# Mutating a nanobody against a Pseudomonas glutamine amidotransferase domain protein

The target is a glutamine amidotransferase domain-containing protein from Pseudomonas.

Target sequence: MKKIACIQHLAEEGPGALADWALGRDVAIELFRGDLGQLPTHEDYDAYVLLGGPFNVVGADCPPWLEQEKVWLGNLLRKAKPVLGICLGGQLLADRLGAQVAPIDHPEGGWCEVELIGDGEDGGQNMQVLQWHERGFALPAGARHLARGSDWENQAYSVGDGMIGLQFHPEWTPQIVKALNHRFTAESPLPMPSPSDEARYARMHQWFFGLLDRWSASWSK

Starting nanobody, numbered sequentially rather than by an antibody scheme: DVQLVESGGGLVQAGGSLRLSCAASGFTYSDYEDYWGRQAPGKGREWVSGIRSGVDWTYYADSVKGRFTISRDNAKNTLYLQMNNLKPEDTALYYCARFVITPFYRVYWGQGTQVTVSS

Predicted structure:
């Protein structure tokens, strides 16, 4: 059975659709609350997922527990472990790969459109995704640019077969969005889920499952 | 008009004790992490201790474990650092910081209070 260590940074931002995918593929997930200082104490995992959270990865605003996570991540990358980063996690991965993470001119929130790039049947297609960020990453050296958007160009990247960073939230489910709206109230830019959103969630999750299938195929290398 | 104001610094002999305070005002959010940091002359900044609102979580740097204790008085909205068995290497500007957990994360800094430990 394949096994993922998943680093969660906020109670409301759990694995979401990643857990649905894992259950359907007989993949185990072990959760760690990185924001409470919990990180894996061993490396007996096939891959690592870094989830989102409302934190800054660089500068004086980076909290101490995230600085510790940066050190831990650097060790994983030195050992070429597979890593998928989502939002905060995508920025954290980019930072550790030497790419700049900085504020963007037009923060993104809610449903936004991205253009999928590169090889595969999705190339050239547009997709609606959930966003919530005010910082973005430059592409790491040697990265493939996997998705772009009009307000922020670097929406997804990969480095080699095992390292993937996403700025948007393909793992978010209606349940997660409801929890985030409840937690952050009027400050949340996320529309309350409705039946009219079902197709957008389904398309985004379908894309995410395809990405995860391709990414997990590389873990045996 | 949010504000963090430190007090309680001063000159103390090695082996002595001090209690630092950080009064917070103007904050409307209830989800935050409070930290004490310090910076010695010519050195980088170091996080000393932290405490989170709403949960039983604290953080201590290895250099201060067993000697320093962080606490908070919610009624007074005041953060404390009890420093015992002080050493000359504890000499630094001590400051508090509040990391407010909001959608776009905000960090607020105090101006600091000087602690000088003489041998």
């Amino acid at each position: 059975m394949k096994k993922i260590a998943c680093i969660q940074h906020l109670a409301e931002e759990g694995p979401g659709a990643l857990a649905d995918w894992a259950l359907g593929r007989d993949v185990a997930i072990e959760l760690f609350r990185g924001d409470l200082g919990q990180l894996p104490t061993h490396e007996d995992y096939d891959a690592y997922v870094l989830l989102g959270g409302p934190f800054n990865v660089v500068g004086a605003d980076c909290p101490p527990w995230l600085e510790q996570e940066k050190v831990w991540l650097g060790n994983l990358l030195r050992k070429a472990k597979p890593v998928l980063g989502i939002c905060l996690g995508g920025q954290l991965l980019a930072d550790r790969l030497g790419a700049q993470v900085a504020p963007i001119d037009h923060p993104e929130g809610g449903w936004c459109e991205v253009e999928l790039i590169g090889d595969g049947e999705d190339g050239g297609q547009n997709m609606q995704v959930l966003q919530w960020h005010e910082r973005g990453f430059a592409l790491p050296a040697g990265a493939r640019h996997l998705a772009r958007g009009s307000d922020w160009e670097n929406q997804a990247y990969s480095v080699g077969d095992g390292m993937i960073g996403l700025q948007f939230h393909p793992e978010w489910t209606p349940q997660i969005v409801k929890a985030l709206n409840h937690r952050f109230t009027a400050e949340s830019p996320l529309p309350m889920p409705s039946p009219s959103d079902e197709a957008r969630y389904a398309r985004m999750h379908q894309w995410f499952f395809g990405l995860l299938d391709r990414w997990s195929a590389s873990w045996s290398k | 008009d949010v504000q963090l104001v430190e007090s309680g610094g001063g000159l103390v002999q090695a082996g002595g004790s001090l209690r630092l305070s950080c009064a917070a005002s103007g904050f409307t959010y209830s989800d935050y992490e409070d930290y004490w940091g310090r910076q010695a002359p010519g050195k980088g900044r170091e996080w000393v201790s932290g405490i989170r609102s709403g949960v039983d979580w604290t953080y201590y740097a290895d250099s201060v474990k067993g000697r320093f204790t962080i606490s908070r008085d919610n009624a007074k909205n005041t953060l404390y650092l009890q420093m015992n068995n002080l050493k000359p290497e504890d000499t630094a500007l001590y400051y508090c910081a509040r990391f407010v957990i909001t959608p776009f994360y905000r960090v607020y800094w105090g101006q600091g209070t000087q602690v000088t430990v003489s041998s």

Every structure and outcome here reflects how a prediction model sees the interface, and none comes from a laboratory measurement.

## P103→Y

What happens when P103, in the binder's CDR3 loop, becomes tyrosine?

Prediction: The mutant ties with the starting design, which remains the reference for comparison.

The proline rests against target W132, F184 and E187. Tyrosine keeps the aromatic neighbours, leaves E187, reaches target P54 and hydrogen-bonds to target E13. Meanwhile, binder Y29 and Y105 lose packing with target E187 and N56, respectively, so gains and losses may cancel.

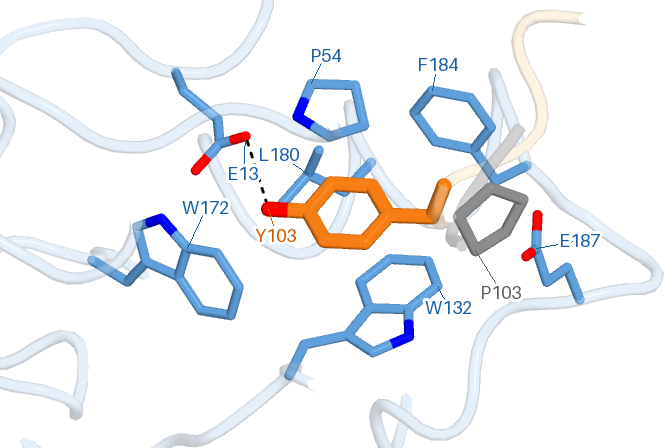
P103→Y, with the old side chain in gray, the new one in orange and target residues including E13, P54, W132 and F184 in blue. Throughout, dashed lines are the polar contacts of just the one model drawn; the description keeps to bonds found in a majority of the models.

## R52→Y

How does tyrosine fare in place of R52 in CDR2?

Prediction: It is inferior by the score.

Arginine forms a salt bridge with target D35 and a hydrogen bond to its backbone. Tyrosine trades these for contact with target L36. The pairing with D35 seems worth more than relief from the nearby positive charge of target R33.

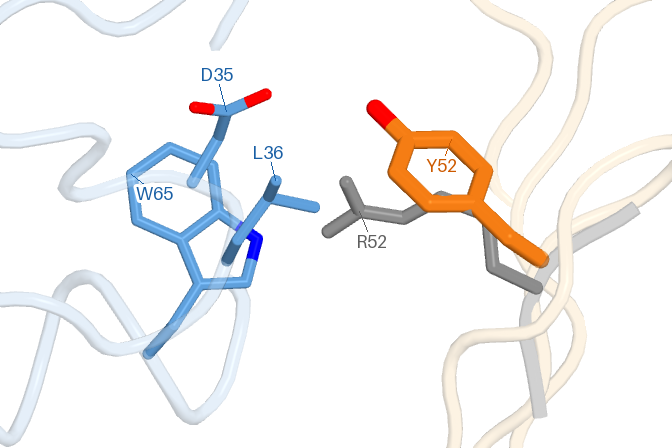
R52→Y beside target D35, L36 and W65.

## E33→W and Y35→K

What if CDR1 takes tryptophan at 33 and lysine at 35?

Prediction: By the score, this mutant is far inferior.

In the reference, binder E33 hydrogen-bonds to target W65, and binder Y35 lies against target P64. The mutant cannot be placed reliably on the target, so its contacts are unknown. Added bulk and a positive charge may both contribute.

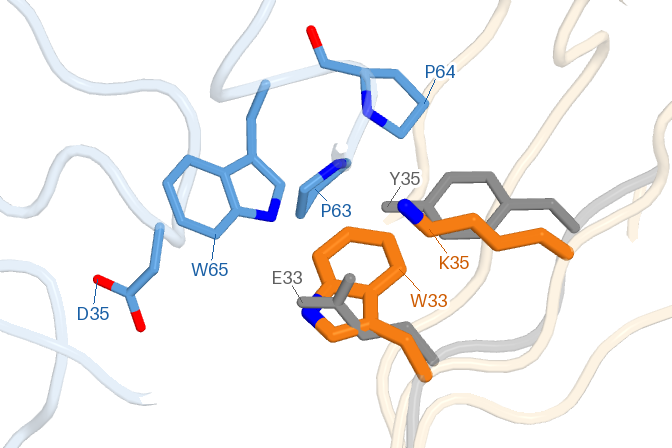
E33→W and Y35→K with target D35, P63, P64 and W65.

## W57→F and F99→M

What comes of pairing phenylalanine at 57 in CDR2 with methionine at 99 in CDR3?

Prediction: The score is essentially unchanged.

Phenylalanine meets target L36 as tryptophan does, while methionine keeps target P63 but gives up D61. Binder R52 also gains contact with target L36 and loses its hydrogen bond to the target's D35 backbone. Both replacements are hydrophobic, which may preserve enough of the fit.

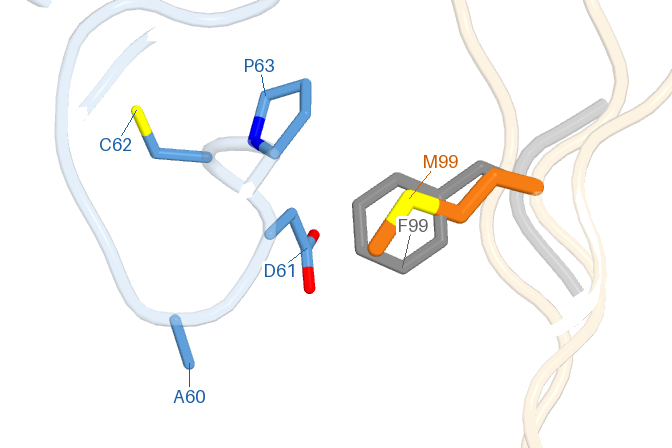
F99→M near target A60, D61, C62 and P63.

## Y35→V

How does the design respond to valine at CDR1 position 35?

Prediction: Mutant and reference come out about even.

Valine still touches target P64, despite having neither a ring nor a hydroxyl. A compact nonpolar group is apparently enough against this proline.

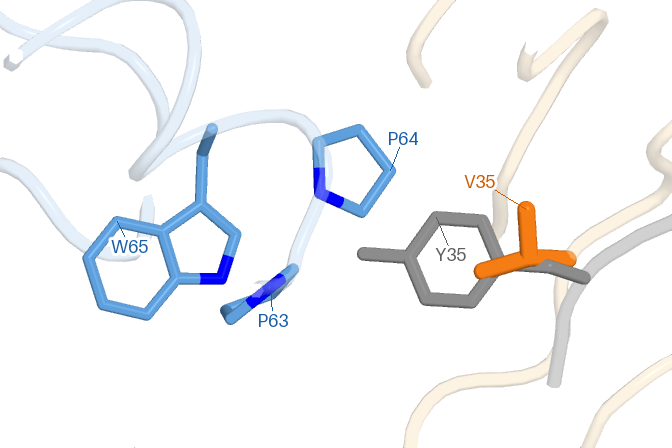
Y35→V alongside target P63, P64 and W65.

## D31→L

What does replacing D31 in CDR1 with leucine do?

Prediction: It makes little difference to the score.

The salt bridge to target R183 gives way to nonpolar contact with the same arginine, and binder I101 picks up target F55. The new packing may compensate for the lost charge pair.

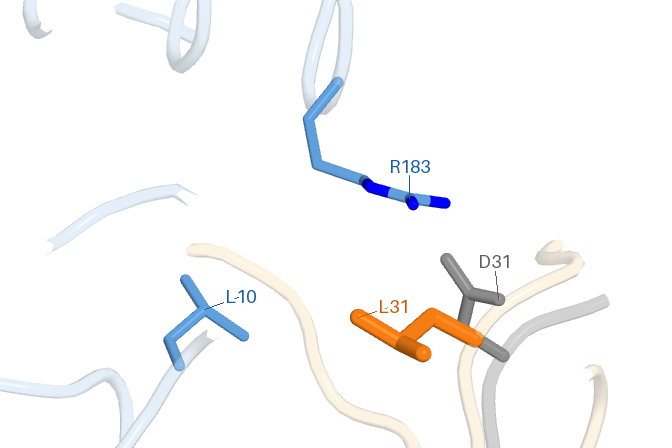
D31→L with target L10 and R183.

## Y59→P

What follows when Y59 in CDR2 becomes proline?

Prediction: The result is on a par with the reference.

Tyrosine only grazes target Q68, and proline has no consistent partner on the target. There seems to be little to lose here in this design.

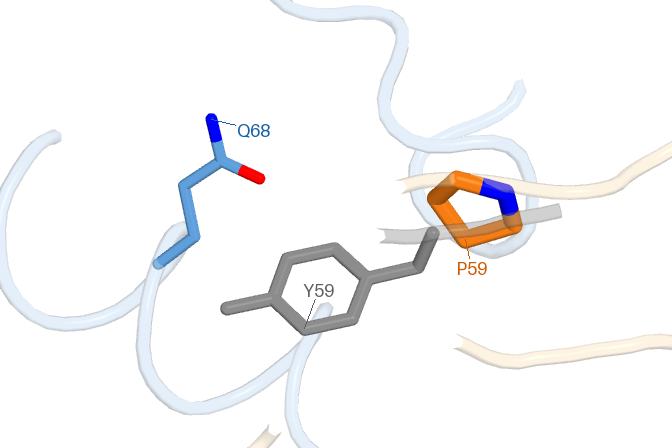
Y59→P near target Q68.

## Y35→H

How does histidine compare with tyrosine at CDR1 position 35?

Prediction: Histidine is inferior by the score.

Its smaller, more polar ring hardly reaches target P64. Packing also disappears between binder Y29, F99 and Y105 and target E187, D61 and N56, respectively. Since valine is tolerated, polarity or shape is a likelier cause than size.

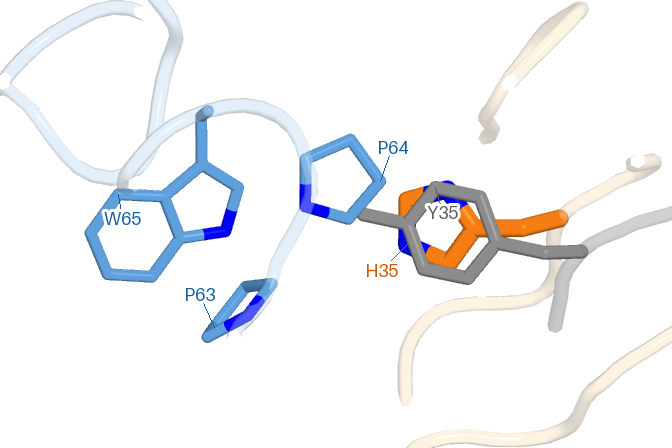
Y35→H beside target P63, P64 and W65.

## Y35→M

And what about methionine at the same position?

Prediction: The score marks this mutant as inferior.

Contact with target P64 survives, and binder framework residues R45 and W47 add hydrogen bonds to the target backbone at A60 and C62. These contacts do not explain the decline.

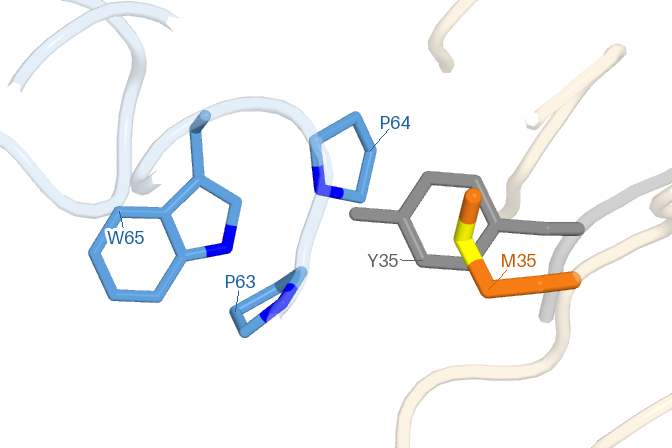
Y35→M with target P63, P64 and W65.

## T102→G

What happens when T102 in CDR3 is cut back to glycine?

Prediction: The mutant is superior by the score and becomes the reference, carrying T102→G forward.

Both residues merely brush target P54 and F184. The differences lie next door, where binder I101 gains target F55 and binder P103 loses target W132. Glycine allows backbone angles that threonine disfavors, so the loop may settle more comfortably.

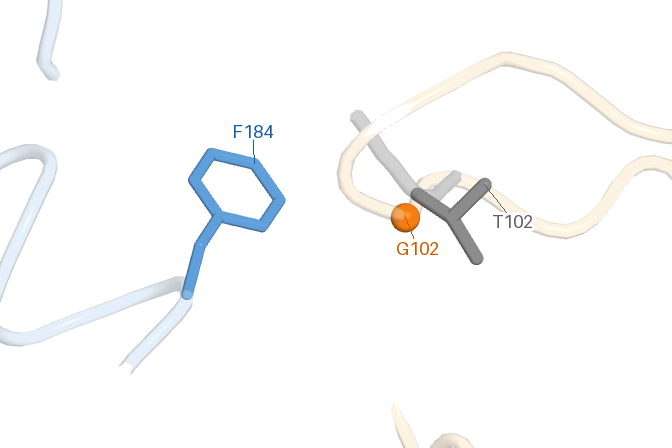
T102→G near target F184.

## R52→L

How does leucine do in place of R52 in CDR2?

Prediction: Against the new reference, it is inferior by the score.

The salt bridge with target D35 goes, leucine scarcely touches target L36, and binder W57 loses target W65. As with tyrosine, removing the charge avoids possible repulsion from target arginines, here R33 and R183, but leaving D35 unpaired appears to cost more.

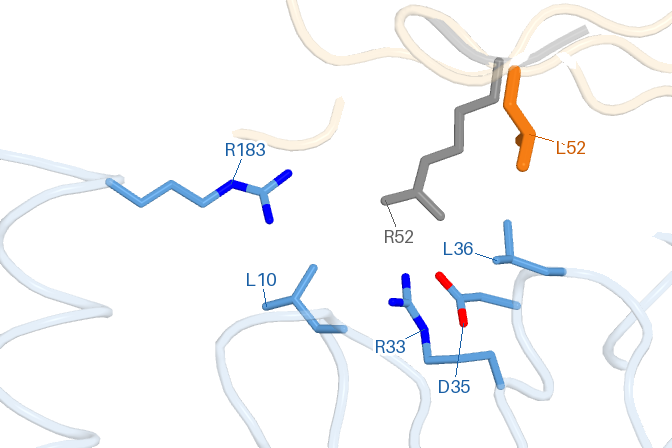
R52→L among target R33, D35, L36 and R183.

## F99→K and P103→R

What is the effect of lysine at 99 and arginine at 103, both in CDR3?

Prediction: The pair is inferior by the score, and by a wide margin.

In the reference, binder F99 contacts target D61 and P63, while binder P103 contacts target F184 and E187. The mutant has no trustworthy placement. Despite the nearby acids, long charged side chains may suit these partly nonpolar patches poorly, though neither mutation is tested alone.

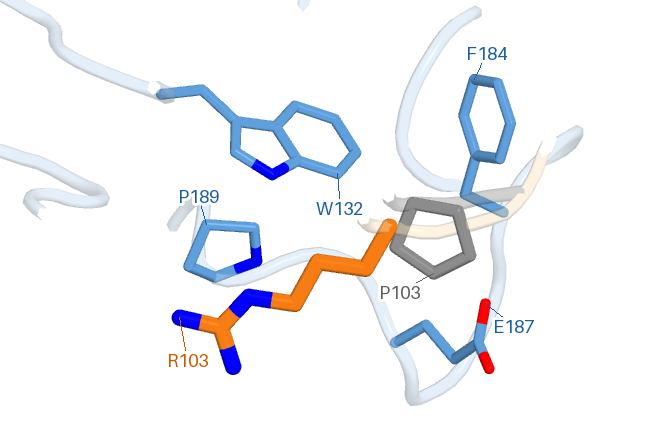
P103→R with target W132, F184, E187 and P189.

## Y35→W and I101→M

What if tryptophan at 35 in CDR1 accompanies methionine at 101 in CDR3?

Prediction: Judged by the score, the combination is inferior.

Position 35 still meets target P64, and 101 still meets target F55. Binder Y59 loses its contact with P64, while binder Y105 gains a hydrogen bond to the backbone of target D61. The new shapes may nudge their neighbours, but the contacts single out neither mutation.

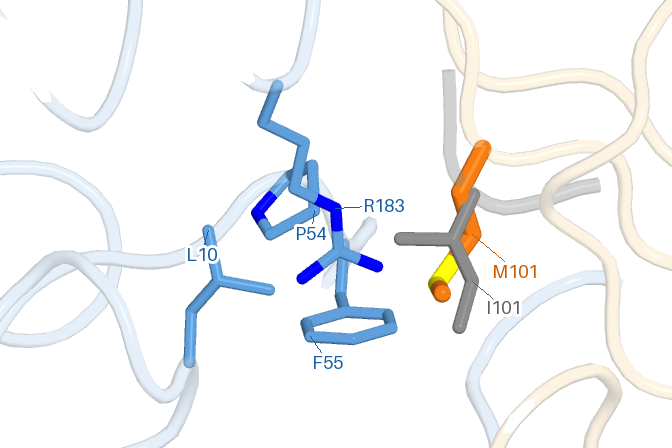
I101→M among target L10, P54, F55 and R183.

## E33→M

How does methionine fare at CDR1 position 33?

Prediction: It proves inferior to glutamate by the score.

Methionine nestles against target F55 and W65 but loses the hydrogen bond to W65. Binder W57 and Y59 also part from target W65 and P64, respectively, although binder Y105 gains contacts with target D61. A good hydrogen-bond acceptor seems more useful here than extra hydrophobic surface.

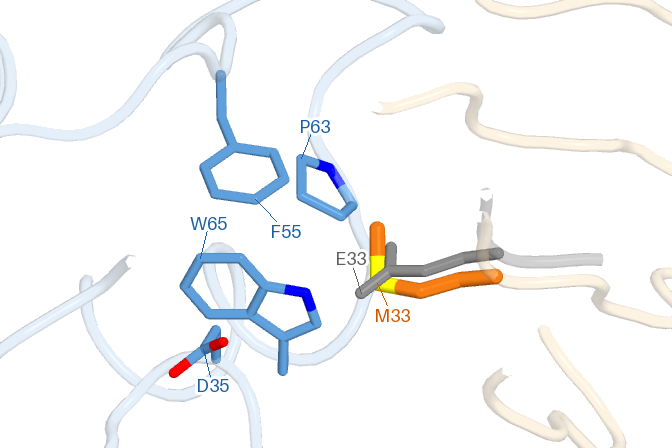
E33→M beside target D35, F55, P63 and W65.

## V107→T

What does exchanging V107 in CDR3 for threonine do?

Prediction: Threonine is superior by the score, so V107→T joins T102→G in the reference.

Both side chains sit against target D61. Threonine has nearly the shape of valine, with a hydroxyl replacing a methyl, which plausibly makes it a better neighbour for a carboxylate. No new hydrogen bond appears in this comparison.

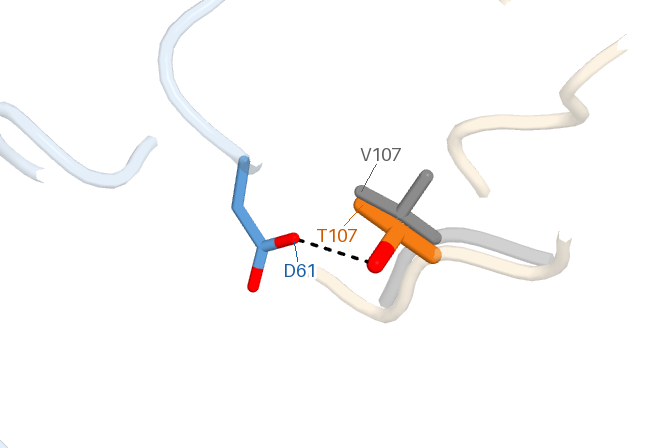
V107→T next to target D61.

## W57→Y and V100→I

What results from tyrosine at 57 in CDR2 plus isoleucine at 100 in CDR3?

Prediction: The mutant is level with the reference, which stays in place.

Tyrosine keeps contact with target L36 but lacks tryptophan's hydrogen bond to that backbone and its contact with target W65. Neither residue at 100 steadily touches the target. Binder F104 loses target W132, and binder Y105 loses its backbone hydrogen bond with target P54. The contacts leave it unclear why these losses are tolerated.

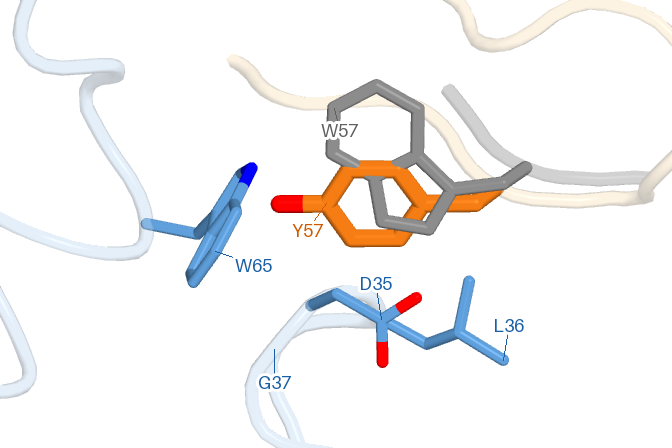
W57→Y with target D35, L36, G37 and W65.

## F99→G and V100→I

How does CDR3 respond to glycine at 99 together with isoleucine at 100?

Prediction: By the score the pair is superior, and both mutations enter the reference.

Glycine gives up phenylalanine's contacts with target D61 and P63, and position 100 still has no lasting partner. Binder Y105 shifts its packing from target P54 and P63 to D61 and gains a backbone hydrogen bond to target N56. Binder R52 also meets target L36. Removing the ring may make room for Y105, but neither mutation is isolated, so the credit belongs to the pair.

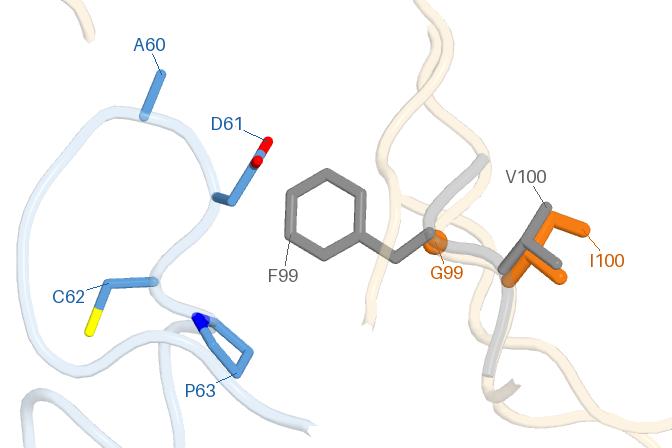
F99→G and V100→I near target A60, D61, C62 and P63.

## D31→E and Y59→D

What happens with glutamate at 31 in CDR1 and aspartate at 59 in CDR2?

Prediction: This mutant is greatly inferior by the score.

Glutamate touches target R183 without retaining the salt bridge. Aspartate hydrogen-bonds to target Q68 but abandons tyrosine's contact with target P64, and binder W57 loses target W65. New contacts from binder R52 to target D35 and binder Y105 to target P63 evidently do not compensate. Both positions tolerate other changes in the starting design, so the cause may be these particular acids, their combination or the altered reference.

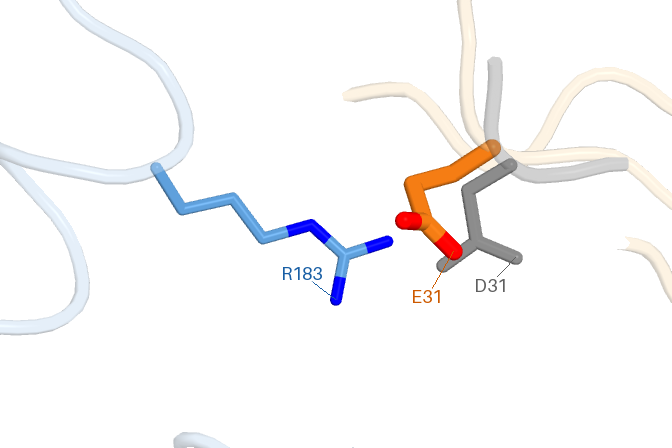
D31→E beside target R183.

## The design with F99→G, V100→I, T102→G and V107→T

The best design overall carries these four CDR3 mutations. It is far superior to the start by the score, and its interface is predicted with confidence.

Final sequence: DVQLVESGGGLVQAGGSLRLSCAASGFTYSDYEDYWGRQAPGKGREWVSGIRSGVDWTYYADSVKGRFTISRDNAKNTLYLQMNNLKPEDTALYYCARGIIGPFYRTYWGQGTQVTVSS

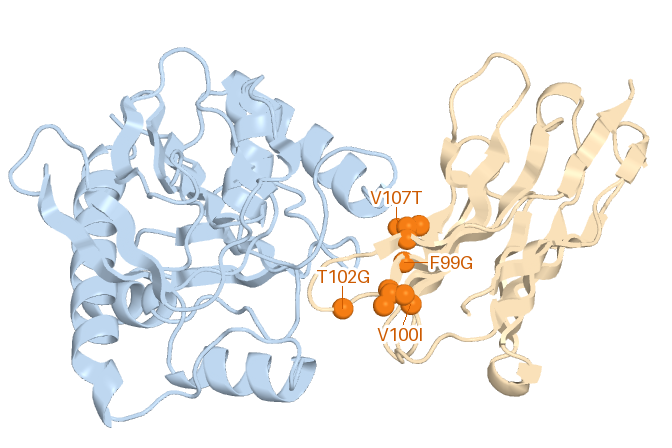
The whole final complex, with the target in pale blue, the binder in pale orange and side chains that differ from the start as orange spheres.

## What this target wants from a binder

The predictions favor specific polar partners in CDR1 and CDR2. Binder R52 supplies a positive charge for target D35, binder E33 accepts a hydrogen bond from target W65, and every mutant that replaces either is inferior. Binder Y29 hydrogen-bonds to target E187, while binder D31 pairs with target R183, although leucine does about as well there in the starting design.

Nonpolar contacts surround these bonds. Binder Y35, W47 and Y59 gather at target P64, and binder W57 covers target L36, where other aromatic rings are tolerated in paired mutants. At binder position 35, tyrosine or valine is preferred to histidine or methionine.

In CDR3, the modelled interface uses hydrophobic and aromatic side chains: binder I101 and Y105 against target F55, and binder P103 and F104 around target W132. Binder R106 forms a salt bridge with target E134, and the small, polar T107 hydrogen-bonds to target D61 in the final model. The predictions also favor glycine at 102, and glycine at 99 with isoleucine at 100, probably because they help neighbouring residues settle.

The changes most clearly disfavored are the pairs E33→W with Y35→K, F99→K with P103→R, and D31→E with Y59→D. Each puts a charge where a binder ring rests against a target proline or aromatic residue, which suggests keeping new charges away from those patches.